The target is the bacterial cold shock-like protein CspA: MPSGTVKWFNDAKGFGFIQPDGGGPDAFAHFSAIQAEGFKTLKEGARVEFELAEGAKGVMATNIRPSNDNTTSPPAPSSPAPETGL

The starting binder is an antibody Fv: VH: QVQLQQSGPRLVRPSQTLSLTCAISGDSDSNVIDEYSWIRQSPSRGLEWLGRTFYVLRWYDDYAVSVKSRITVNPDTSRNQFTLQLNSVTPEDTALYYCARESYDRSTTELTKSYWGQGTLVTVSS VL: QSALTQPASVSGSPGQSITISCTGTSSDDIRIDYVSWYQQHPDKAPKVLLYEVSKRLSGVSSRFSGSKSGNTASLTISGLQAEDQADYHCSSYDSGILLVFGGGTKLTVL

Computed backbone of the complex, before any changes:
Amino acid sequence: MPSGTVKWFNDAKGFGFIQPDGGGPDAFAHFSAIQAEGFKTLKEGARVEFELAEGAKGVMATNIRPSNDNTTSPPAPSSPAPETGL
Amino acid sequence: QVQLQQSGPRLVRPSQTLSLTCAISGDSDSNVIDEYSWIRQSPSRGLEWLGRTFYVLRWYDDYAVSVKSRITVNPDTSRNQFTLQLNSVTPEDTALYYCARESYDRSTTELTKSYWGQGTLVTVSS
Amino acid sequence: QSALTQPASVSGSPGQSITISCTGTSSDDIRIDYVSWYQQHPDKAPKVLLYEVSKRLSGVSSRFSGSKSGNTASLTISGLQAEDQADYHCSSYDSGILLVFGGGTKLTVL
């Protein structure tokens, strides 16, 4: 399961970027891909696990959730959202 | 410089679909995220944001809860346009409709540009 | 969820400073750090003056300034001019990314 660090996330616009641990391009994060109840946001510097999907010009993060060492994980939903690829 | 020119019908019957077009002319900056939005204004509700579409690796859409079941905002990049489609209109959808394009710096999300169309008064009436 | 509340009208004389308030009714859901201000002359589209409380869009006069305190953002217009007579709207976000506008404030220059 890919993991990384939230580079930035703008709560008002509902999107940001995650820097994957293994290098490679930053993964785009839309608020709808965040696996959380209530207000969906990410904090800069937060550790997250996610799936990568390809879009037209890069990679996206889907099924984004806090790192296991910080939360109780629900089962990850199957996500059709393009997370990697452009 | 950028200009937004609106077009579409000014009278729509209840239960029909309202379709408006916003044509964009002028240069686009590749270093920004452009958001394409529709906003309407009426005496009873003031300014009301309806929704946006924007492209980052793919198109994303976000819609106001009040219209979410009836609205689509569609980009048409081949014609440098975007459209509003609002289904099943009622007289309460009578308003002055604006399109807007707002540009945000990709690194900071700070607003750098904001352009609005001239407005289209749409009446929904039998 | 909460709305943004503005006074219905304010007035001032040329040369004065005036302030228009924009108050959120729920601090948990209103993003007061993201308040924008718009000026709208009759029969014209709104024009962005400020965003993120106090940042001016390029080309906007420094007579327009913004601030916040608690759950209230404020637009201040200094050196009031006849051309400032217009409607002023604030906006921010409610429940995440849902943009909402205040009811608007009519500024009359006496």
């Amino acid at each position: 399961m890919p993991s990384g660090t939230v580079k930035w996330f703008n709560d008002a616009k509902g999107f940001g970027f995650i820097q994957p641990d293994g290098g490679g391009p930053d993964a785009f994060a839309h608020f709808s891909a965040i696996q959380a109840e209530g207000f969906k946001t990410l904090k800069e510097g937060a550790r997250v696990e996610f799936e990568l999907a390809e879009g037209a010009k890069g990679v996206m993060a889907t099924n984004i959730r806090p790192s296991n060492d910080n939360t109780t994980s629900p089962p990850a939903p199957s996500s059709p959202a393009p997370e990697t690829g452009l | 410089q950028v200009q937004l020119q609106q077009s579409g019908p000014r009278l729509v019957r209840p239960s029909q679909t309202l379709s408006l077009t916003c044509a964009i002319s002028g240069d686009s900056d590749s270093n920004v995220i452009d958001e394409y939005s529709w906003i309407r204004q009426s005496p009873s509700r003031g300014l009301e944001w309806l929704g946006r579409t924007f492209y980052v690796l793919r198109w994303y859409d976000d819609y106001a809860v009040s219209v979410k079941s009836r609205i689509t905002v569609n980009p048409d990049t081949s014609r440098n346009q975007f459209t509003l489609q609002l289904n099943s209109v009622t007289p309460e959808d009578t308003a002055l409709y604006y399109c807007a394009r707002e540009s945000y710096d990709r690194s900071t999300t700070e607003l750098t540009k904001s352009y609005w169309g001239q407005g289209t008064l749409v009446t929904v009436s039998s | 969820q909460s709305a943004l509340t503005q006074p219905a009208s304010v007035s001032g004389s040329p040369g004065q400073s005036i302030t228009i308030s924009c108050t959120g009714t729920s601090s948990d859901d209103i993003r007061i750090d993201y308040v924008s201000w718009y000026q709208q002359h009759p029969d014209k589209a709104p024009k962005v003056l400020l965003y993120e409380v106090s940042k001016r869009l390029s080309g906007v006069s420094s007579r327009f300034s913004g601030s916040k305190s608690g759950n209230t953002a404020s637009l201040t217009i200094s050196g009031l001019q006849a051309e400032d007579q217009a409607d002023y709207h604030c906006s921010s976000y409610d429940s995440g990314i849902l943009l909402v506008f205040g009811g608007g404030t009519k500024l009359t220059v006496l």

The site centres on CspA's strands, which present the aromatic residues Trp8, Phe15, Phe17 and Phe28. Beside them lie the loop running from Asp11 to Lys13, along with Phe31, Phe39 and Met60. Numbering is sequential along each chain. All structures and outcomes here are computed predictions, not laboratory measurements. Each mutant is built on, and compared with, the best so far: the working design.

## Light-chain G96D

Q: Is light-chain G96D affinity-enhancing, affinity-reducing or neutral?

A: It is predicted to reduce affinity. Gly96 only grazes target Asp11, Ala12 and Phe39, and with aspartate the complex cannot be placed reliably. There may be no room for a side chain, or Asp11 may repel it.

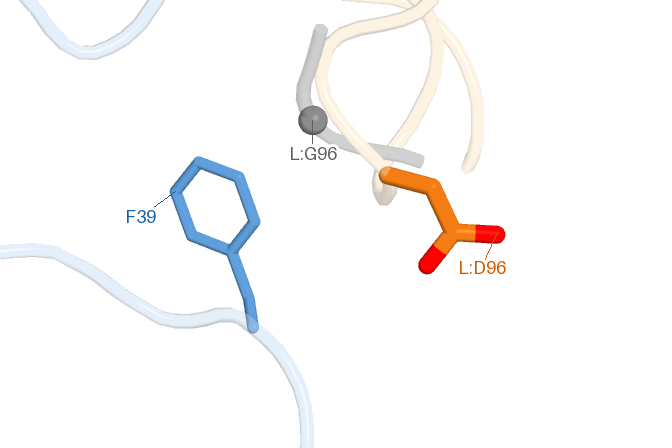
Light-chain G96D laid onto the earlier pose, with the old residue gray, the new one orange and target Phe39 blue. Here and below, any dashes link polar atoms that lie close in one sampled model; the text counts only contacts that most of the models share.

## Heavy-chain V56K

Q: If heavy-chain V56K were the only difference, would binding stay the same?

A: No, predicted binding decreases. Val56 rests against target Phe28, while the mutant has no dependable binding position. Burying a charge against that ring is probably costly.

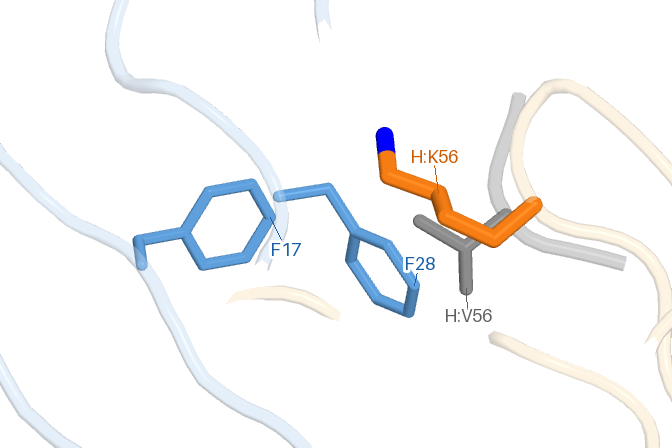
Heavy-chain V56K with target Phe17 and Phe28.

## Heavy-chain Y104T

Q: Could heavy-chain Y104T boost binding?

A: No, binding is expected to stay level. Tyr104 lies against target Lys13 and hydrogen-bonds to it. Threonine hardly reaches that lysine, and light-chain Tyr93 loses its bond to it too, so both bonds seem dispensable. Ties leave the working design unchanged.

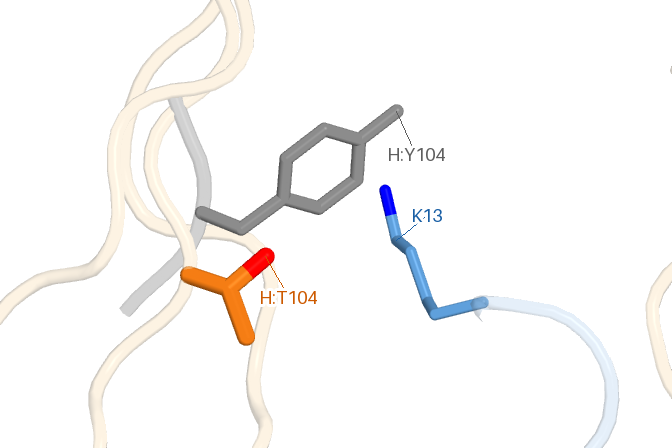
Heavy-chain Y104T with target Lys13.

## Heavy-chain D29S + L57N + light-chain I97N

Q: Would heavy-chain D29S + L57N + light-chain I97N make binding worse or better?

A: Worse, by prediction, with no reliable placement. Heavy-chain Asp29 has no steady target contact, but Leu57 covers target Lys57 through Met60, and light-chain Ile97 meets target Lys13 and Phe31. Two hydrophobic contact residues turn polar together, so no single change can be blamed.

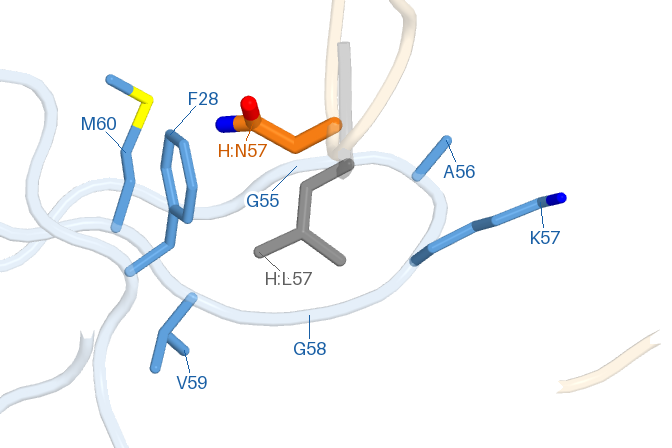
Heavy-chain L57N with target Phe28 and Gly55 through Met60.

## Heavy-chain L57N

Q: Does heavy-chain L57N alone give a better, worse or equivalent binder?

A: A worse predicted binder, again with an uncertain pose. This change is enough to hurt by itself, probably because a polar amide cannot replace leucine against target Val59 and Met60.

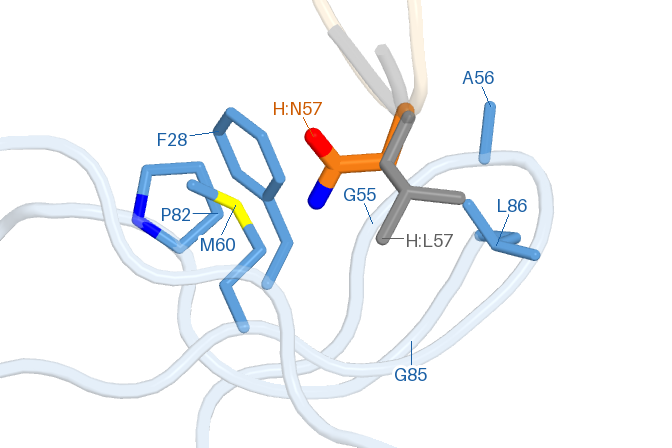
Heavy-chain L57N laid onto the earlier pose, with target Phe28, Gly55, Ala56 and Met60.

## Heavy-chain F54I

Q: Does heavy-chain F54I compromise binding?

A: No, predicted binding is intact. Both side chains press against target Phe15, and heavy-chain Glu102 gains a salt bridge to target Lys13. Hydrophobic bulk appears sufficient here without a ring.

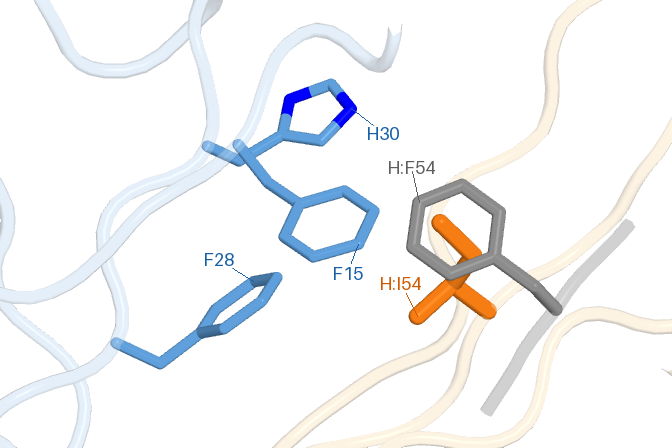
Heavy-chain F54I with target Phe15, Phe28 and His30.

## Heavy-chain L57I

Q: How should heavy-chain L57I be categorised?

A: As affinity-neutral in the model. Isoleucine keeps leucine's contacts with target Gly58, Val59 and Met60, trading Lys57 for Gly55. Light-chain Tyr34 gains a hydrogen bond to target Asp11, without net benefit. Set beside asparagine, this suggests hydrophobicity matters more than exact shape.

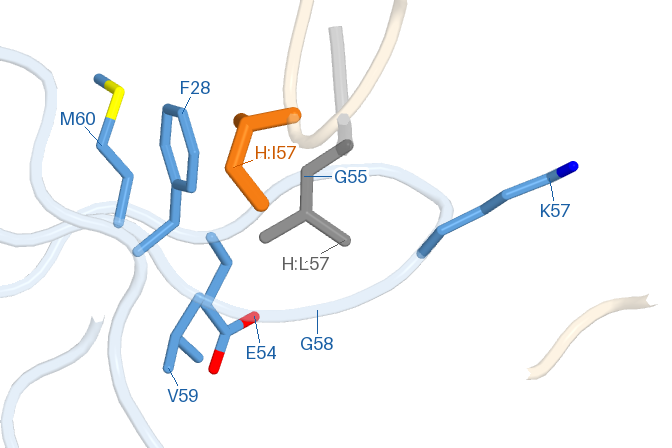
Heavy-chain L57I with target Gly55 and Lys57 through Met60.

## Heavy-chain Y104F

Q: With heavy-chain Y104F as the only change, would binding remain the same?

A: Yes, it is predicted to be about the same. The ring still lies along target Lys13, and losing the hydroxyl's hydrogen bond apparently costs little.

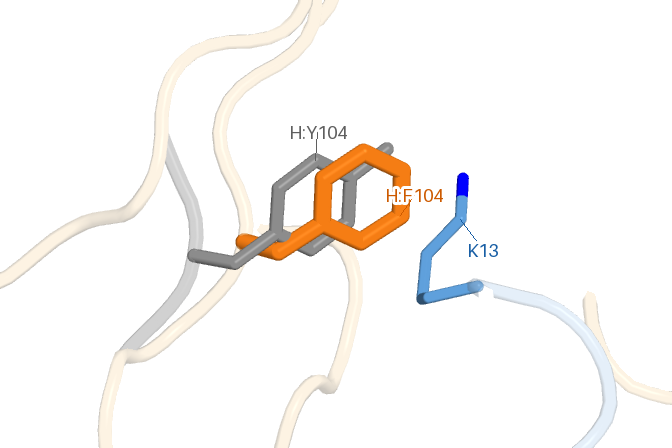
Heavy-chain Y104F with target Lys13.

## Heavy-chain I33L

Q: Could heavy-chain I33L raise affinity?

A: No, modelled affinity stays level. Leucine sits against target Phe15 as isoleucine does, presumably offering a similar nonpolar surface.

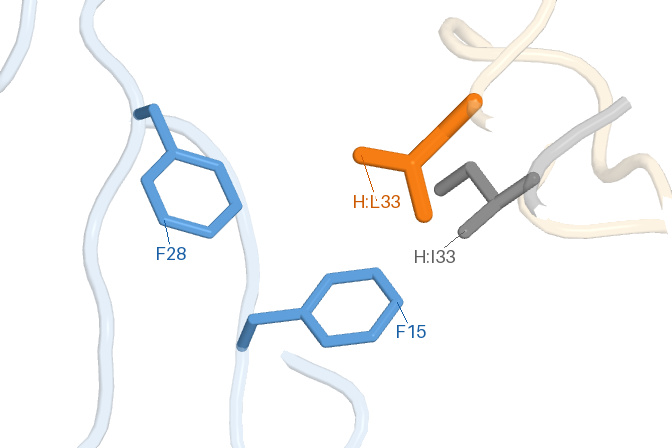
Heavy-chain I33L with target Phe15 and Phe28.

## Light-chain R31I

Q: Hypothetically, would light-chain R31I make binding worse or better?

A: Neither, the prediction says. Arg31 touches target Phe39 and forms a salt bridge with Asp11, whereas isoleucine merely leans on Asp11. The bridge may add little because water competes for both charges.

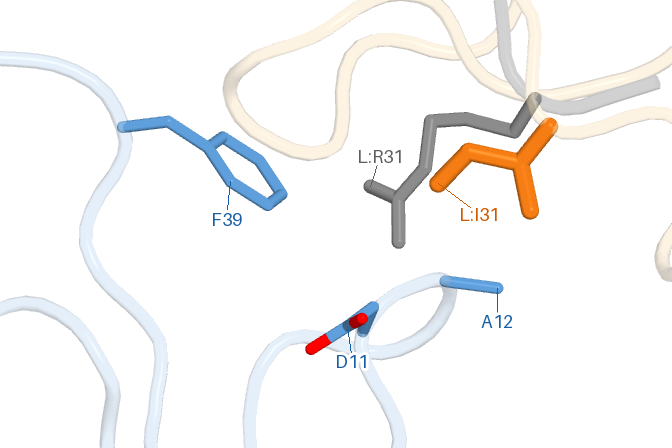
Light-chain R31I with target Asp11, Ala12 and Phe39.

## Light-chain I97R

Q: Evaluate light-chain I97R: better binder, worse or equivalent?

A: A better predicted binder. Ile97 contacts target Lys13 and Phe31. Arginine lies against target Ala12, Gly14, Phe31 and Phe39 and hydrogen-bonds to the backbones of Asp11 and Lys40. Its long stem and hydrogen-donating tip probably let it hold both loops. I97R joins the working design.

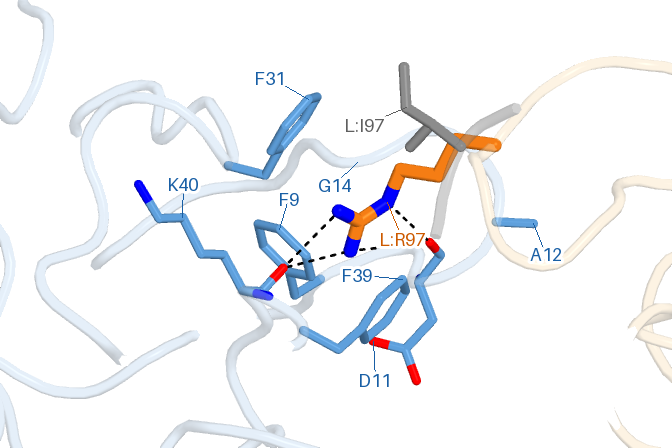
Light-chain I97R with target Asp11, Ala12, Gly14, Phe31, Phe39 and Lys40.

## Heavy-chain R106Y

Q: Is binding compromised by heavy-chain R106Y?

A: No, computed binding holds steady. Either residue rests on target Phe17, suggesting that a broad side chain serves with or without charge. Arg106 stays.

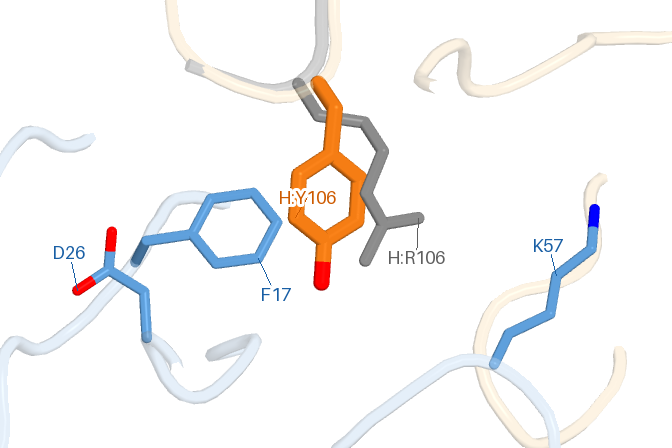
Heavy-chain R106Y with target Phe17, Asp26 and Lys57.

## Light-chain R31S + S95P + R97K

Q: Is light-chain R31S + S95P + R97K affinity-enhancing, affinity-reducing or neutral?

A: Affinity-reducing, as modelled. Ser31 gives up the salt bridge to target Asp11, Pro95 loses a faint touch on Phe39, and the binder shifts. Lys97 still meets target Gly14 and Phe31 but lacks arginine's backbone bonds. That loss is a plausible cause, though the changes cannot be separated.

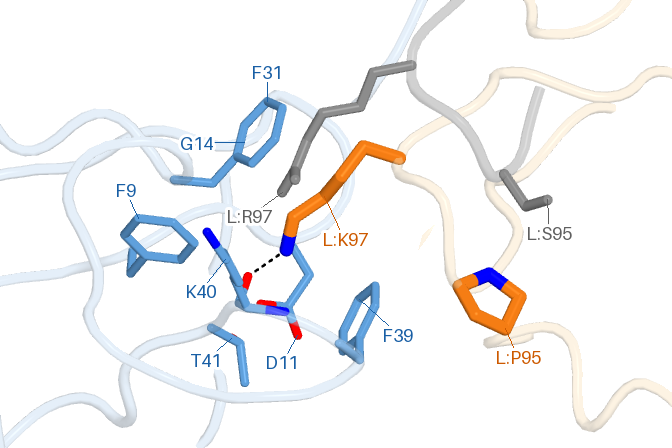
Light-chain S95P + R97K with target Asp11, Gly14, Phe31, Phe39 and Lys40.

## Heavy-chain Y104T alongside light-chain Arg97

Q: If heavy-chain Y104T were the only difference from the current working design, would binding stay the same?

A: No, predicted binding increases. As before, threonine exchanges tyrosine's packing and hydrogen bond with target Lys13 for a glancing touch, so these contacts do not explain the gain. The same change is neutral without light-chain Arg97, suggesting that context matters. Y104T is kept.

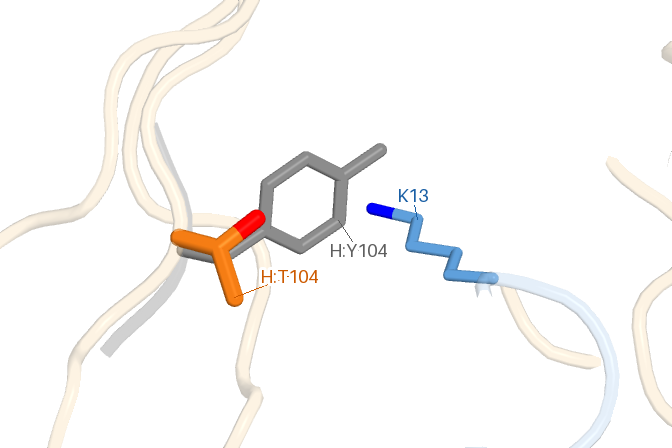
Heavy-chain Y104T with target Lys13.

## Heavy-chain T109D

Q: Could heavy-chain T109D boost binding?

A: Yes, it is expected to. In the working design, Thr109 contacts only target Trp8. Aspartate adds packing and a hydrogen bond with Asn10, which may explain the gain. However, the binder also moves, parting heavy-chain Ile33 from target Phe28 and heavy-chain Tyr60 from target Met60. T109D is carried forward.

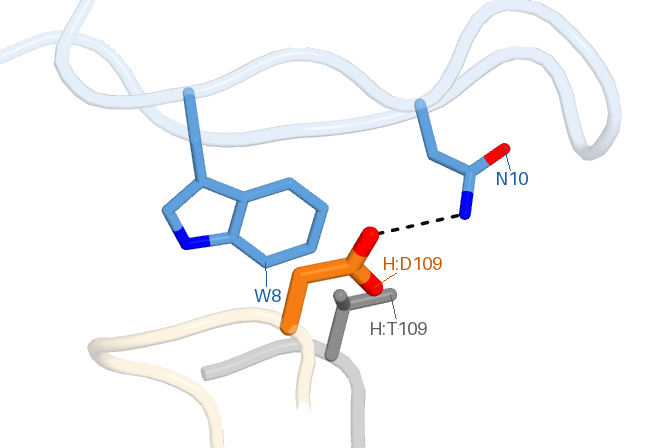
Heavy-chain T109D with target Trp8 and Asn10.

## Heavy-chain S107K + D109G + light-chain D29V

Q: Would heavy-chain S107K + D109G + light-chain D29V make binding worse or better?

A: Better, by prediction. Heavy-chain position 107 only brushes target Lys7 and Trp8 either way, and light-chain position 29 makes no steady contact. Gly109 loses the bond to target Asn10 and scarcely reaches Trp8.

The benefit may come from the binder resettling. Heavy-chain Glu35 now meets target Phe15, heavy-chain Glu102 forms a salt bridge with target Lys13, and light-chain Tyr34 bonds to target Asp11's backbone, although light-chain Arg97 loses touch with Lys13. All three changes are kept, and none can be credited alone.

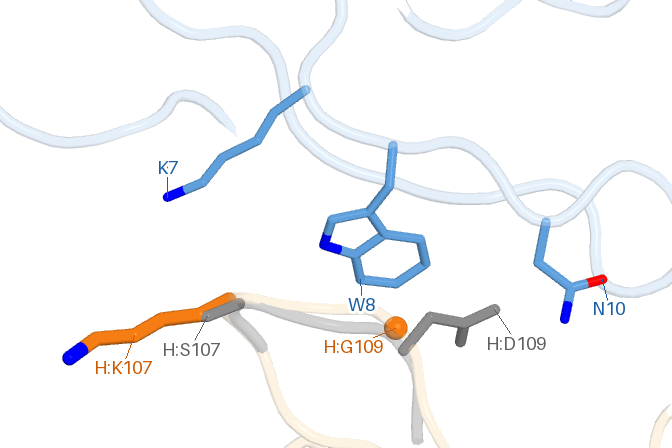
Heavy-chain S107K + D109G with target Lys7, Trp8 and Asn10.

## The resulting design

The best design overall is: VH: QVQLQQSGPRLVRPSQTLSLTCAISGDSDSNVIDEYSWIRQSPSRGLEWLGRTFYVLRWYDDYAVSVKSRITVNPDTSRNQFTLQLNSVTPEDTALYYCARESTDRKTGELTKSYWGQGTLVTVSS VL: QSALTQPASVSGSPGQSITISCTGTSSDVIRIDYVSWYQQHPDKAPKVLLYEVSKRLSGVSSRFSGSKSGNTASLTISGLQAEDQADYHCSSYDSGRLLVFGGGTKLTVL

It carries heavy-chain Y104T + S107K + T109G and light-chain D29V + I97R. It is predicted to bind far better than the start, with a confidently modelled interface.

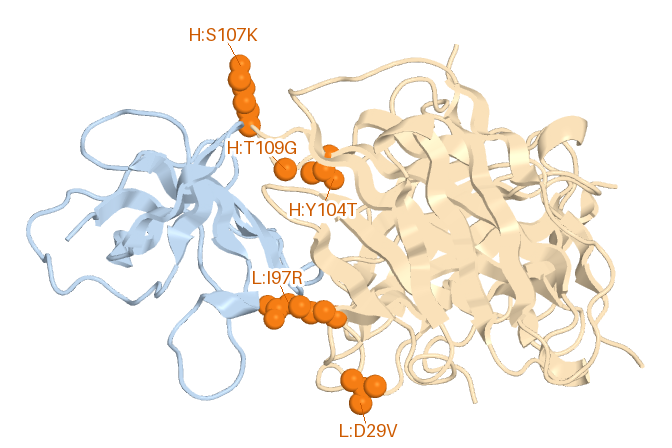
The final complex, with the target pale blue, the binder pale orange and side chains that differ from the start as orange spheres.

## What CspA wants from a binder

On the strands, the predictions favor hydrophobic cover: heavy-chain positions 33 and 54 on target Phe15, position 56 on Phe28, and position 57 on Val59 and Met60. Similar nonpolar residues are tolerated at 33, 54 and 57. Against target Phe17, heavy-chain position 106 accepts arginine or tyrosine.

At the loops, they favor light-chain Arg97, reaching the backbones of target Asp11 and Lys40. The best design also pairs target Lys13 with acidic heavy-chain Glu35 and Glu102, and target Asp11 with light-chain Arg31 and Tyr34. Small residues at heavy-chain 104 and 109 suit this design, though their value may depend on the accompanying changes.

The predictions argue against lysine at heavy-chain 56, asparagine at heavy-chain 57 and aspartate at light-chain 96. They also counsel caution about treating lysine as a substitute for light-chain Arg97.